# Substitutions in a minibinder for an Anoxynatronum MarR regulator

The target was a MarR family transcriptional regulator from Anoxynatronum.

Target sequence: MNPSDEFLQFVTDNLKKIFFPEEWLELDMKVSKTELFALLYLSRKENTTMTELAETIGLPMSTATGLMDRLVRQQYVRRGRSEEDRRIVVLVLTEAGQGLVDNFKKVMSEYFAMIMDDLTVEEHQLLMRIALKVFRKLKQRKESEEEQVVQETGIKRIEIE

Starting minibinder: QLSRAERTLPALLDLLEILPPAAEAIQAVREEGEEEGDEEEEEERVEAIREAAVDRFIDSMLEHPEFWLDL

A model of the two together, with the target as the first chain:
Amino acid sequence: MNPSDEFLQFVTDNLKKIFFPEEWLELDMKVSKTELFALLYLSRKENTTMTELAETIGLPMSTATGLMDRLVRQQYVRRGRSEEDRRIVVLVLTEAGQGLVDNFKKVMSEYFAMIMDDLTVEEHQLLMRIALKVFRKLKQRKESEEEQVVQETGIKRIEIE
Amino acid sequence: QLSRAERTLPALLDLLEILPPAAEAIQAVREEGEEEGDEEEEEERVEAIREAAVDRFIDSMLEHPEFWLDL
Repeated sequence: MNPSDEFLQFVTDNLKKIFFPEEWLELDMKVSKTELFALLYLSRKENTTMTELAETIGLPMSTATGLMDRLVRQQYVRRGRSEEDRRIVVLVLTEAGQGLVDNFKKVMSEYFAMIMDDLTVEEHQLLMRIALKVFRKLKQRKESEEEQVVQETGIKRIEIE
Repeated sequence: QLSRAERTLPALLDLLEILPPAAEAIQAVREEGEEEGDEEEEEERVEAIREAAVDRFIDSMLEHPEFWLDL
């Protein structure tokens, strides 16, 4: 991996840890990050099929099925039937599943309170402007490298690697 | 398929629209409370702003699974 890819990975990994603190959430939750994402999706979208869930999460169907089987065994999700077409199986949050989503919201609210109490509005805005400048420069450099490679590929193929 | 910059930028832009406005609204509520002194009402208003920010954050997460799940 080249140095610019390493830097971008470092930035994105740390941003995720700031806004989705897995260690904090795992202490309060009995599900994986992917399972939590599925529960959050179901809390927002009615009449969700396994196909829709697998496509949204970006998982192979077999993996998504296994994830959902675990959530059903834990009684966070149940399978029901679509009112529009009873041949279609839909995924529905149970009361326990909704309780887990509500607890996640409470934990995130407490976490956001902790972050917001320590930073001013100006500090938040400055951090975001700096992050945008960095990502715009990284995107510009990648686009310039792609243009240069396209033109040089014809020359390099003829003369050297 | 998408580069890390391409996956990260949309999520970052959403956060910029969520977090700074919430912090500003909270600051305004706290400045009003200093004059009135009703800490219970102030905290209820601040909590409502944070809950709304969390709801918008969840919506943003669901729009960007490629970033949040590393898939």

All structures and binding outcomes below were predicted by computation, and none was measured.

## W68Q

W68Q was predicted to weaken binding relative to the starting design, which remained the template, the best design so far. In the binder's third helix, W68 had rested against target K16, F19 and F20 and formed a backbone hydrogen bond with K33. Glutamine instead touched target F37 and hydrogen-bonded to the I57 backbone. A small polar amide was probably a poor replacement for a broad ring beside two phenylalanines.

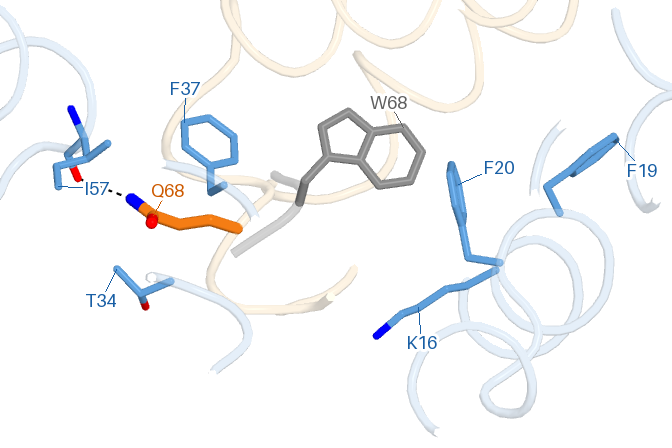
W68Q near target K16, F19, F20, F37 and I57, with the old side chain gray, the new one orange and target residues blue. Here and below, any dashes link polar atoms that lie close in one sampled model; some don't hold up in repeat predictions, and the text doesn't count them.

## P65S

Following P65S, the modelled complex showed improved binding, and this variant became the template. Serine kept proline's contact between the third helix and target F37 while adding a hydrogen bond to the target's I57 backbone. Binder M61 also reached F37. Proline has no hydrogen bond donor, so the new bond may have helped, as may a less constrained backbone.

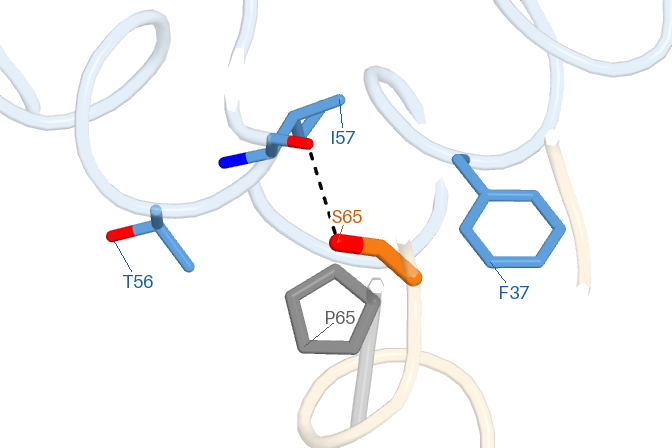
P65S beside target F37, T56 and I57.

## E6N + E47D

The predicted affinity of the E6N + E47D variant came out about even with the template's. In the first helix, E6 had lain against target K142, which the shorter, neutral asparagine only grazed. Position 47, in the second helix, had no lasting target contact with either acid. Neither glutamate seemed essential, and the template was kept.

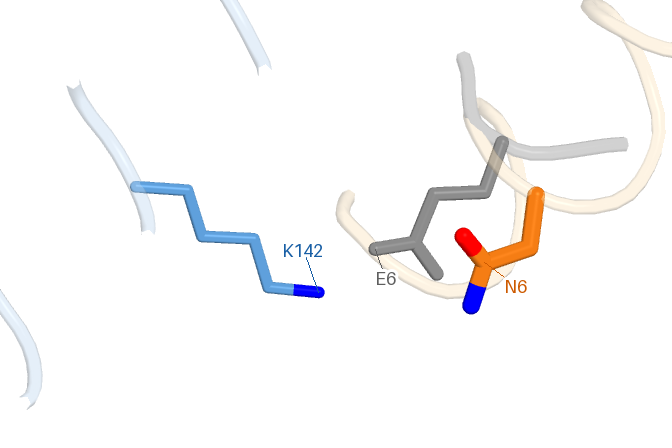
E6N beside target K142.

## D55Y

The binder bearing D55Y was computed to engage the target about as tightly as the template, which stayed in place. D55, in the second helix, had formed salt bridges with target R44 and K105. Tyrosine leaned against both and hydrogen-bonded to K105. Arginine and lysine have long stems that can support a ring, so these contacts may have offset the lost charge pairing.

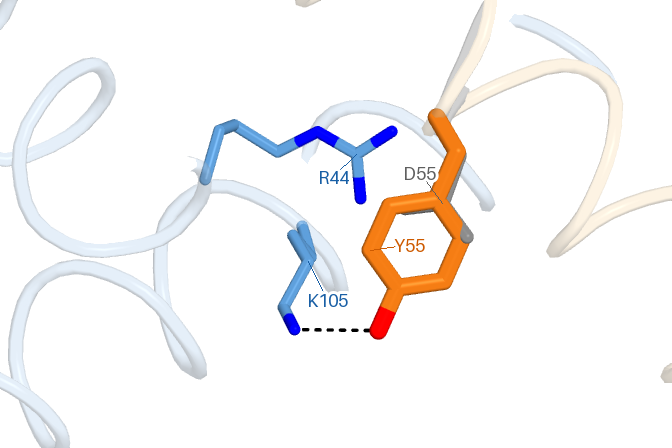
D55Y with target R44 and K105.

## L16E + E24A

L16E + E24A was expected to leave binding essentially unchanged, and the pair was not adopted. Both positions lay in the first helix. L16 had touched target L127 and M128, whereas glutamate touched M128 and L132. A24 preserved glutamate's contact with target V121. Tolerating a charge in place of leucine suggested that position 16 was not tightly buried.

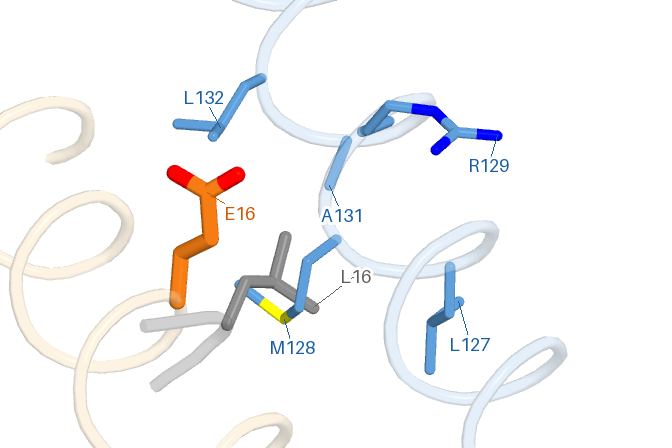
L16E among target L127, M128, R129, A131 and L132.

## I26Q

After I26Q, the complex showed impaired binding in the prediction, so the template stood. I26, in the first helix, had met target M116, but glutamine found no stable partner. Binder R50 also lost M116, and binder A53 lost target F112. A polar side chain may have unsettled the packing of the two helices against this hydrophobic patch.

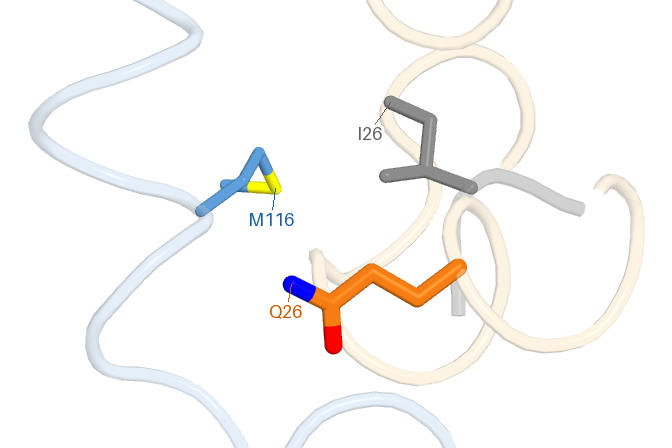
I26Q near target M116.

## L16G

The modelled affinity of the L16G variant was roughly level with that of the template, which was retained. Without the leucine side chain, the contact with target L127 disappeared and M128 was only brushed. Glycine also tends to destabilize helices, so this tolerance suggested that L16 contributed little. Binder I26 lost target M116 here too, so that loss alone probably did not explain I26Q.

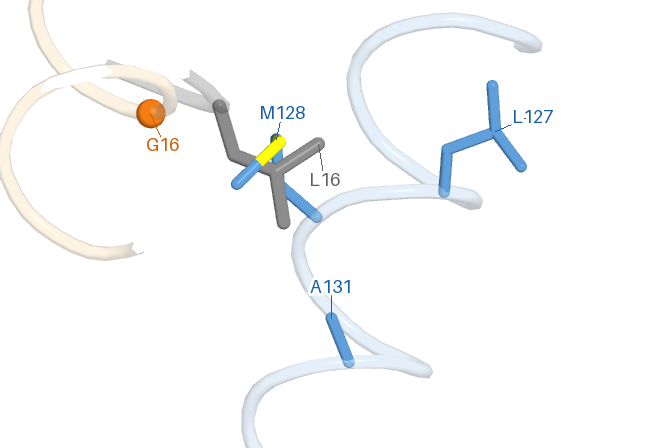
L16G near target L127, M128 and A131.

## L12K

The binder carrying L12K was predicted to hold the target less tightly than the template did, and it was dropped. L12, in the first helix, had nestled against target V11 and A131, whereas lysine touched F135 instead. Nearby, binder R4 lost its salt bridge with target D13, and binder A5 lost target L8. A charge in these nonpolar surroundings plausibly disturbed the seating of the helix's first turns.

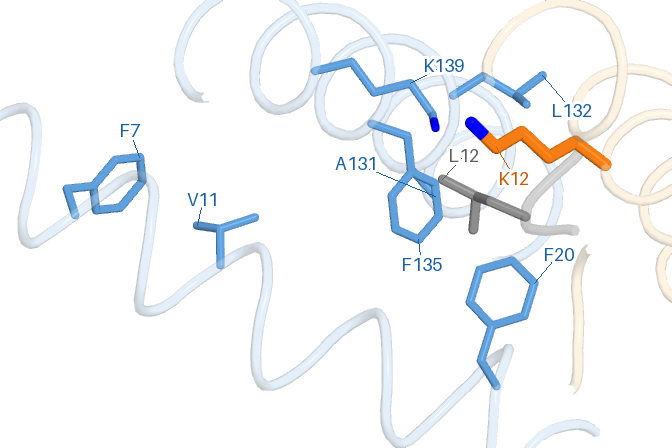
L12K with target residues including V11, A131, L132 and F135.

## L9R + L69N

L9R + L69N weakened predicted binding and was set aside. In the first helix, arginine retained leucine's contact with target F135. In the third, L69 had touched target K33, T34 and F37, but asparagine reached only F37, and binder S65 lost its hydrogen bond to target I57. The lost contacts pointed toward L69N, but both substitutions made a hydrophobic site polar, and either could have been responsible.

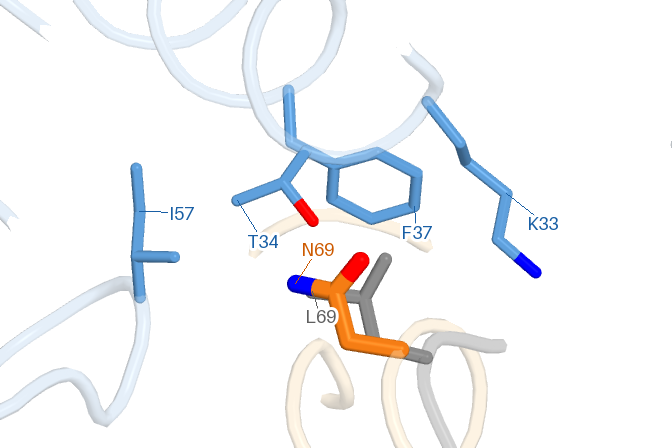
L69N near target K33, T34, F37 and I57.

## E24S

With E24S, the computed complex showed poorer binding, and the template was unchanged. Serine gave up glutamate's contact with target V121, while binder I26 and R50 both lost target M116. Alanine had been tolerated here alongside L16E, so neither length nor charge seemed required. Serine's weaker preference for helices might have mattered, though the contacts did not settle the cause.

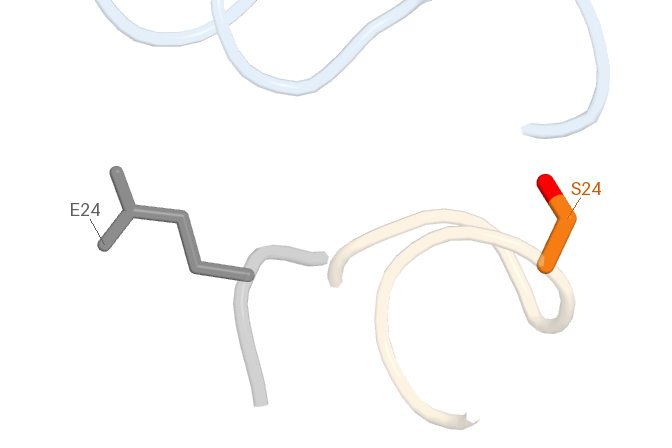
E24S, with the old binder laid onto the new pose and no target residue close enough to draw.

## L9V

Set against the template, the L9V variant came out about even in predicted affinity and was not carried forward. Valine kept the contact with target F135 and added target L8, so a smaller hydrophobic side chain seemed sufficient. Binder E24 lost target V121 and binder S65 lost its bond to target I57, suggesting that neither contact was decisive alone.

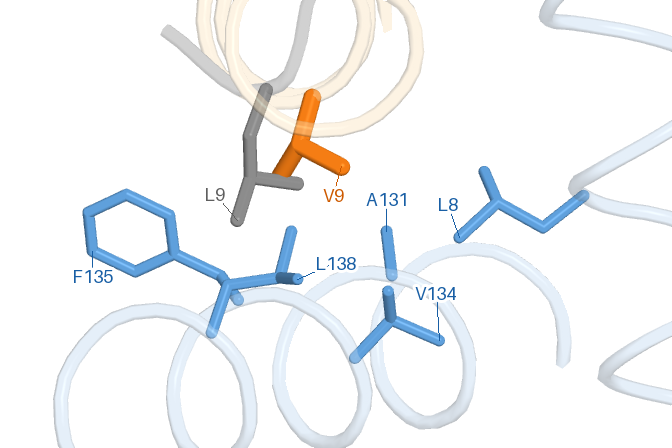
L9V among target L8, A131, V134, F135 and L138.

## E17K

The binder with E17K was modelled to grip about as tightly as the template, which it did not replace. Glutamate and lysine alike only skimmed target M128 from the first helix. With no charged partner on the target, reversing this charge apparently mattered little.

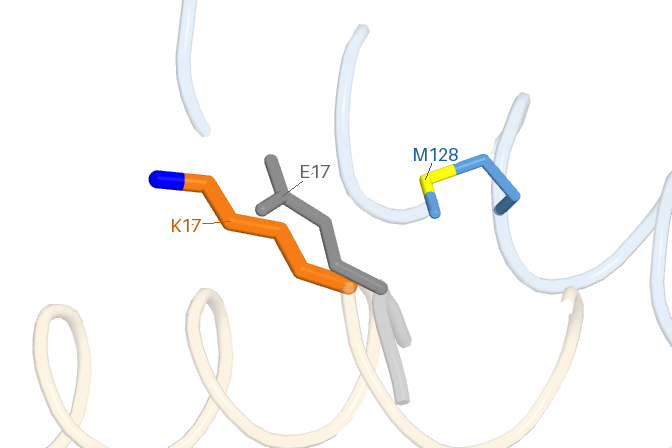
E17K near target M128.

## L16I

L16I was predicted to leave binding much as it was, and leucine stayed. Isoleucine held on to target M128 but not L127. Together with the glutamate and glycine variants, this marked position 16 as permissive, despite its hydrophobic neighbors.

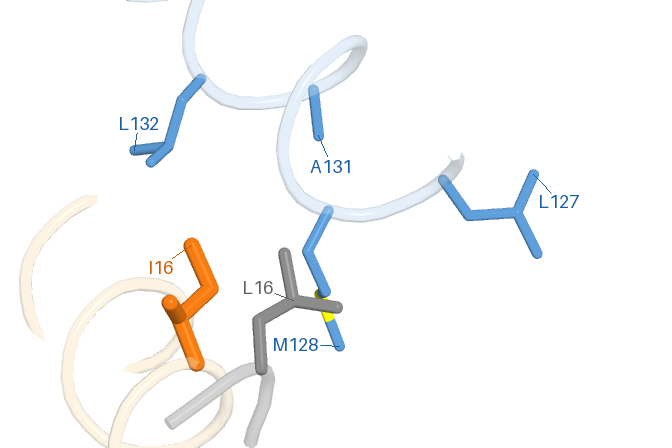
L16I near target L127, M128, A131 and L132.

## D59E

Following D59E, the modelled complex showed about the same binding, so the template was kept. D59, in the second helix, had formed a salt bridge with target R44. The longer glutamate still touched R44 but no longer made that bridge. The ion pair may have been worth little because water competes for exposed charges.

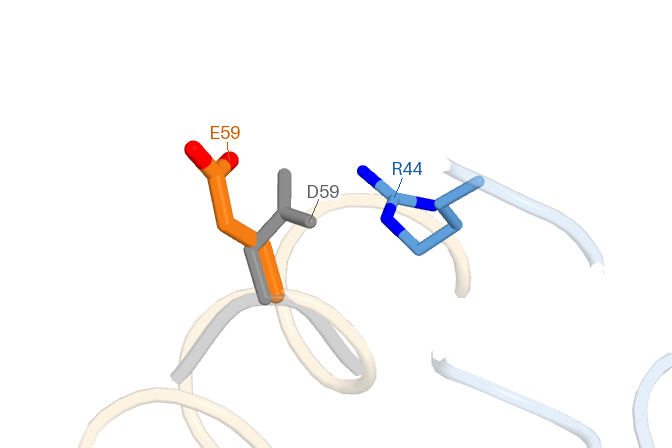
D59E beside target R44.

## P20Q + D55E

The predicted affinity of the P20Q + D55E variant came out ahead, making it the new template. In the first helix, P20 had touched target H124, whereas glutamine touched Q125. E55 kept both salt bridges, to target R44 and K105, and added close contact with K105 and a backbone hydrogen bond with R44. Binder L13, L15 and E17 gained target A131, F112 and M128, respectively.

Removing a mid-helix proline may have let the helix settle, and glutamate's extra reach may have suited the basic pair. Neither substitution was tried alone, so the credit could not be divided.

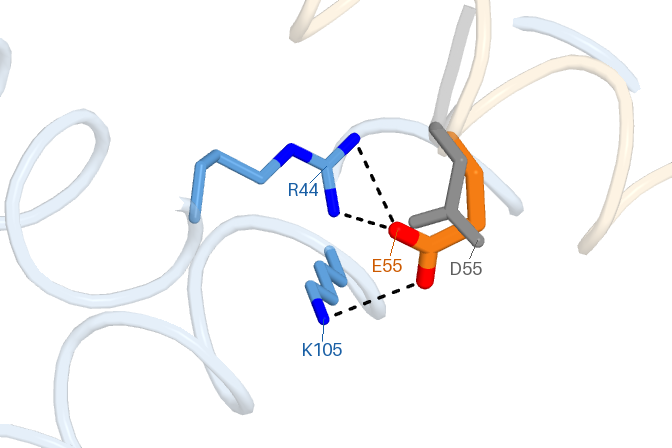
D55E with target R44 and K105.

## E42A

The binder bearing E42A was expected to engage the target about as tightly as the new template, and it was not adopted. Neither side chain made a persistent target contact from this second-helix position. A salt bridge appeared between binder R30 and target D117 without evident benefit.

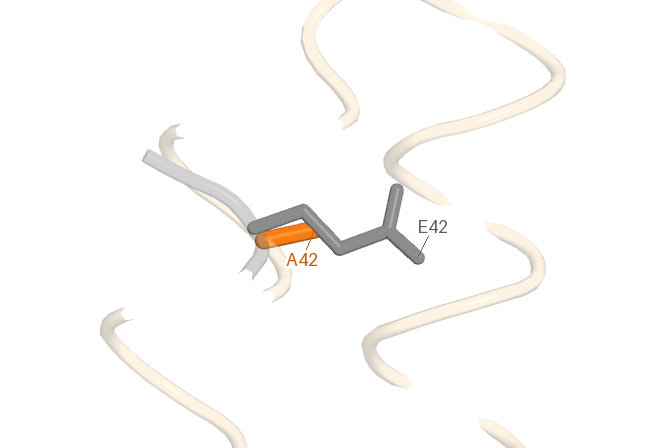
E42A, with no target residue close enough to draw.

## E47K + R50L

E47K + R50L left computed binding about the same, and the template stood. Position 47 again stayed clear of the target. Further along the second helix, R50 had touched target A113, and leucine extended this to F112 and M116. Leucine suited that nonpolar patch chemically, but the added contacts brought the pair no clear advantage.

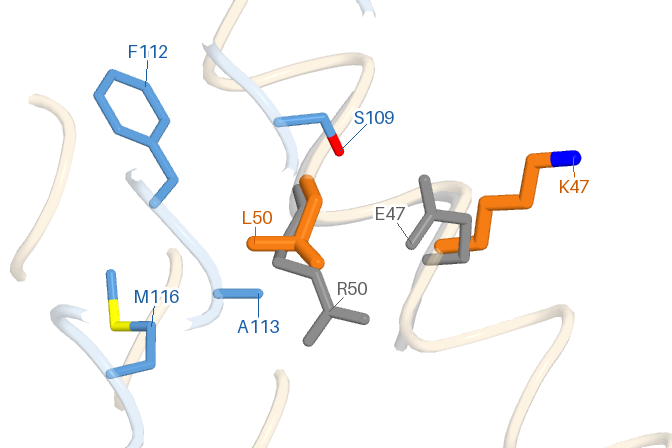
R50L and E47K, with target S109, F112, A113 and M116.

## R50L + I58V

After R50L + I58V, the complex showed essentially unchanged predicted binding, and neither substitution was kept. L50 again reached target F112, A113 and M116. Valine, one carbon smaller than I58, retained target L40, R44 and K105 but lost F104. A gain and a loss could have cancelled, though the previous variant made two small effects just as plausible.

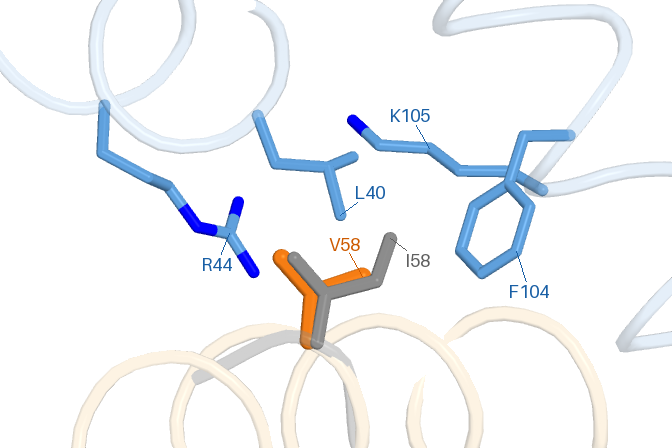
I58V among target L40, R44, F104 and K105.

## A5E

The modelled affinity of the A5E variant was on a par with the template's, so alanine remained. Near the start of the first helix, glutamate kept the contact with target L8 but came close to the like charge of target D5. Binder T8 also gained target L8. Any repulsion seemed mild or offset.

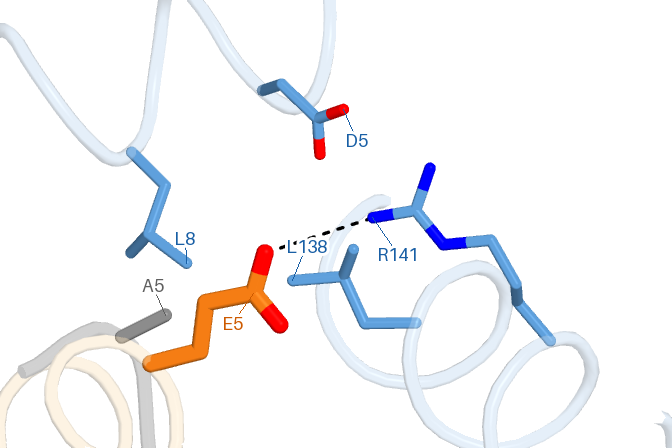
A5E near target D5, L8, L138 and R141.

## The final design

The best design carried P20Q + D55E + P65S. It was predicted to bind far better than the starting design, with a confidently modelled interface.

Final minibinder: QLSRAERTLPALLDLLEILQPAAEAIQAVREEGEEEGDEEEEEERVEAIREAAVERFIDSMLEHSEFWLDL

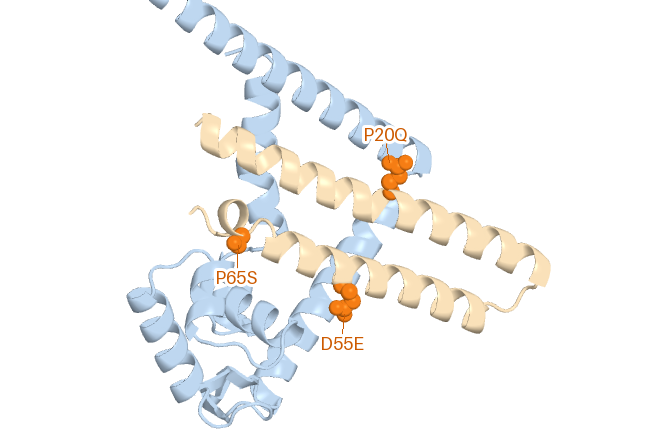
The final complex, with the target pale blue, the binder pale orange and the side chains that differ from the start as orange spheres.

## What this target wants from a binder

The predictions favored hydrophobic contact from all three helices. In the first, binder L9, L12 and L13 covered target L8, V11, A131, L132 and F135. Position 12 preferred leucine to lysine, while position 9 accepted valine. In the second, binder V54, F57, I58, M61 and L62 met a surface including target F19, L40, F104, M108 and F112, although only position 58 of these was varied. In the third, position 68 favored a large aromatic against target F19 and F20, with binder L69 beside target F37.

Among polar contacts, the models favored serine over proline at binder position 65, within hydrogen-bonding reach of the target's T56 and I57 backbone. They also favored Q20 and E55 together, facing target Q125 and the R44 and K105 pair, respectively. Binder positions 16, 17, 42 and 47 tolerated the changes tried, and extra hydrophobic contact at 50 offered no clear gain.

The predictions argued against a charge at binder position 12, glutamine at 26 or 68, serine at 24, and making positions 9 and 69 polar together.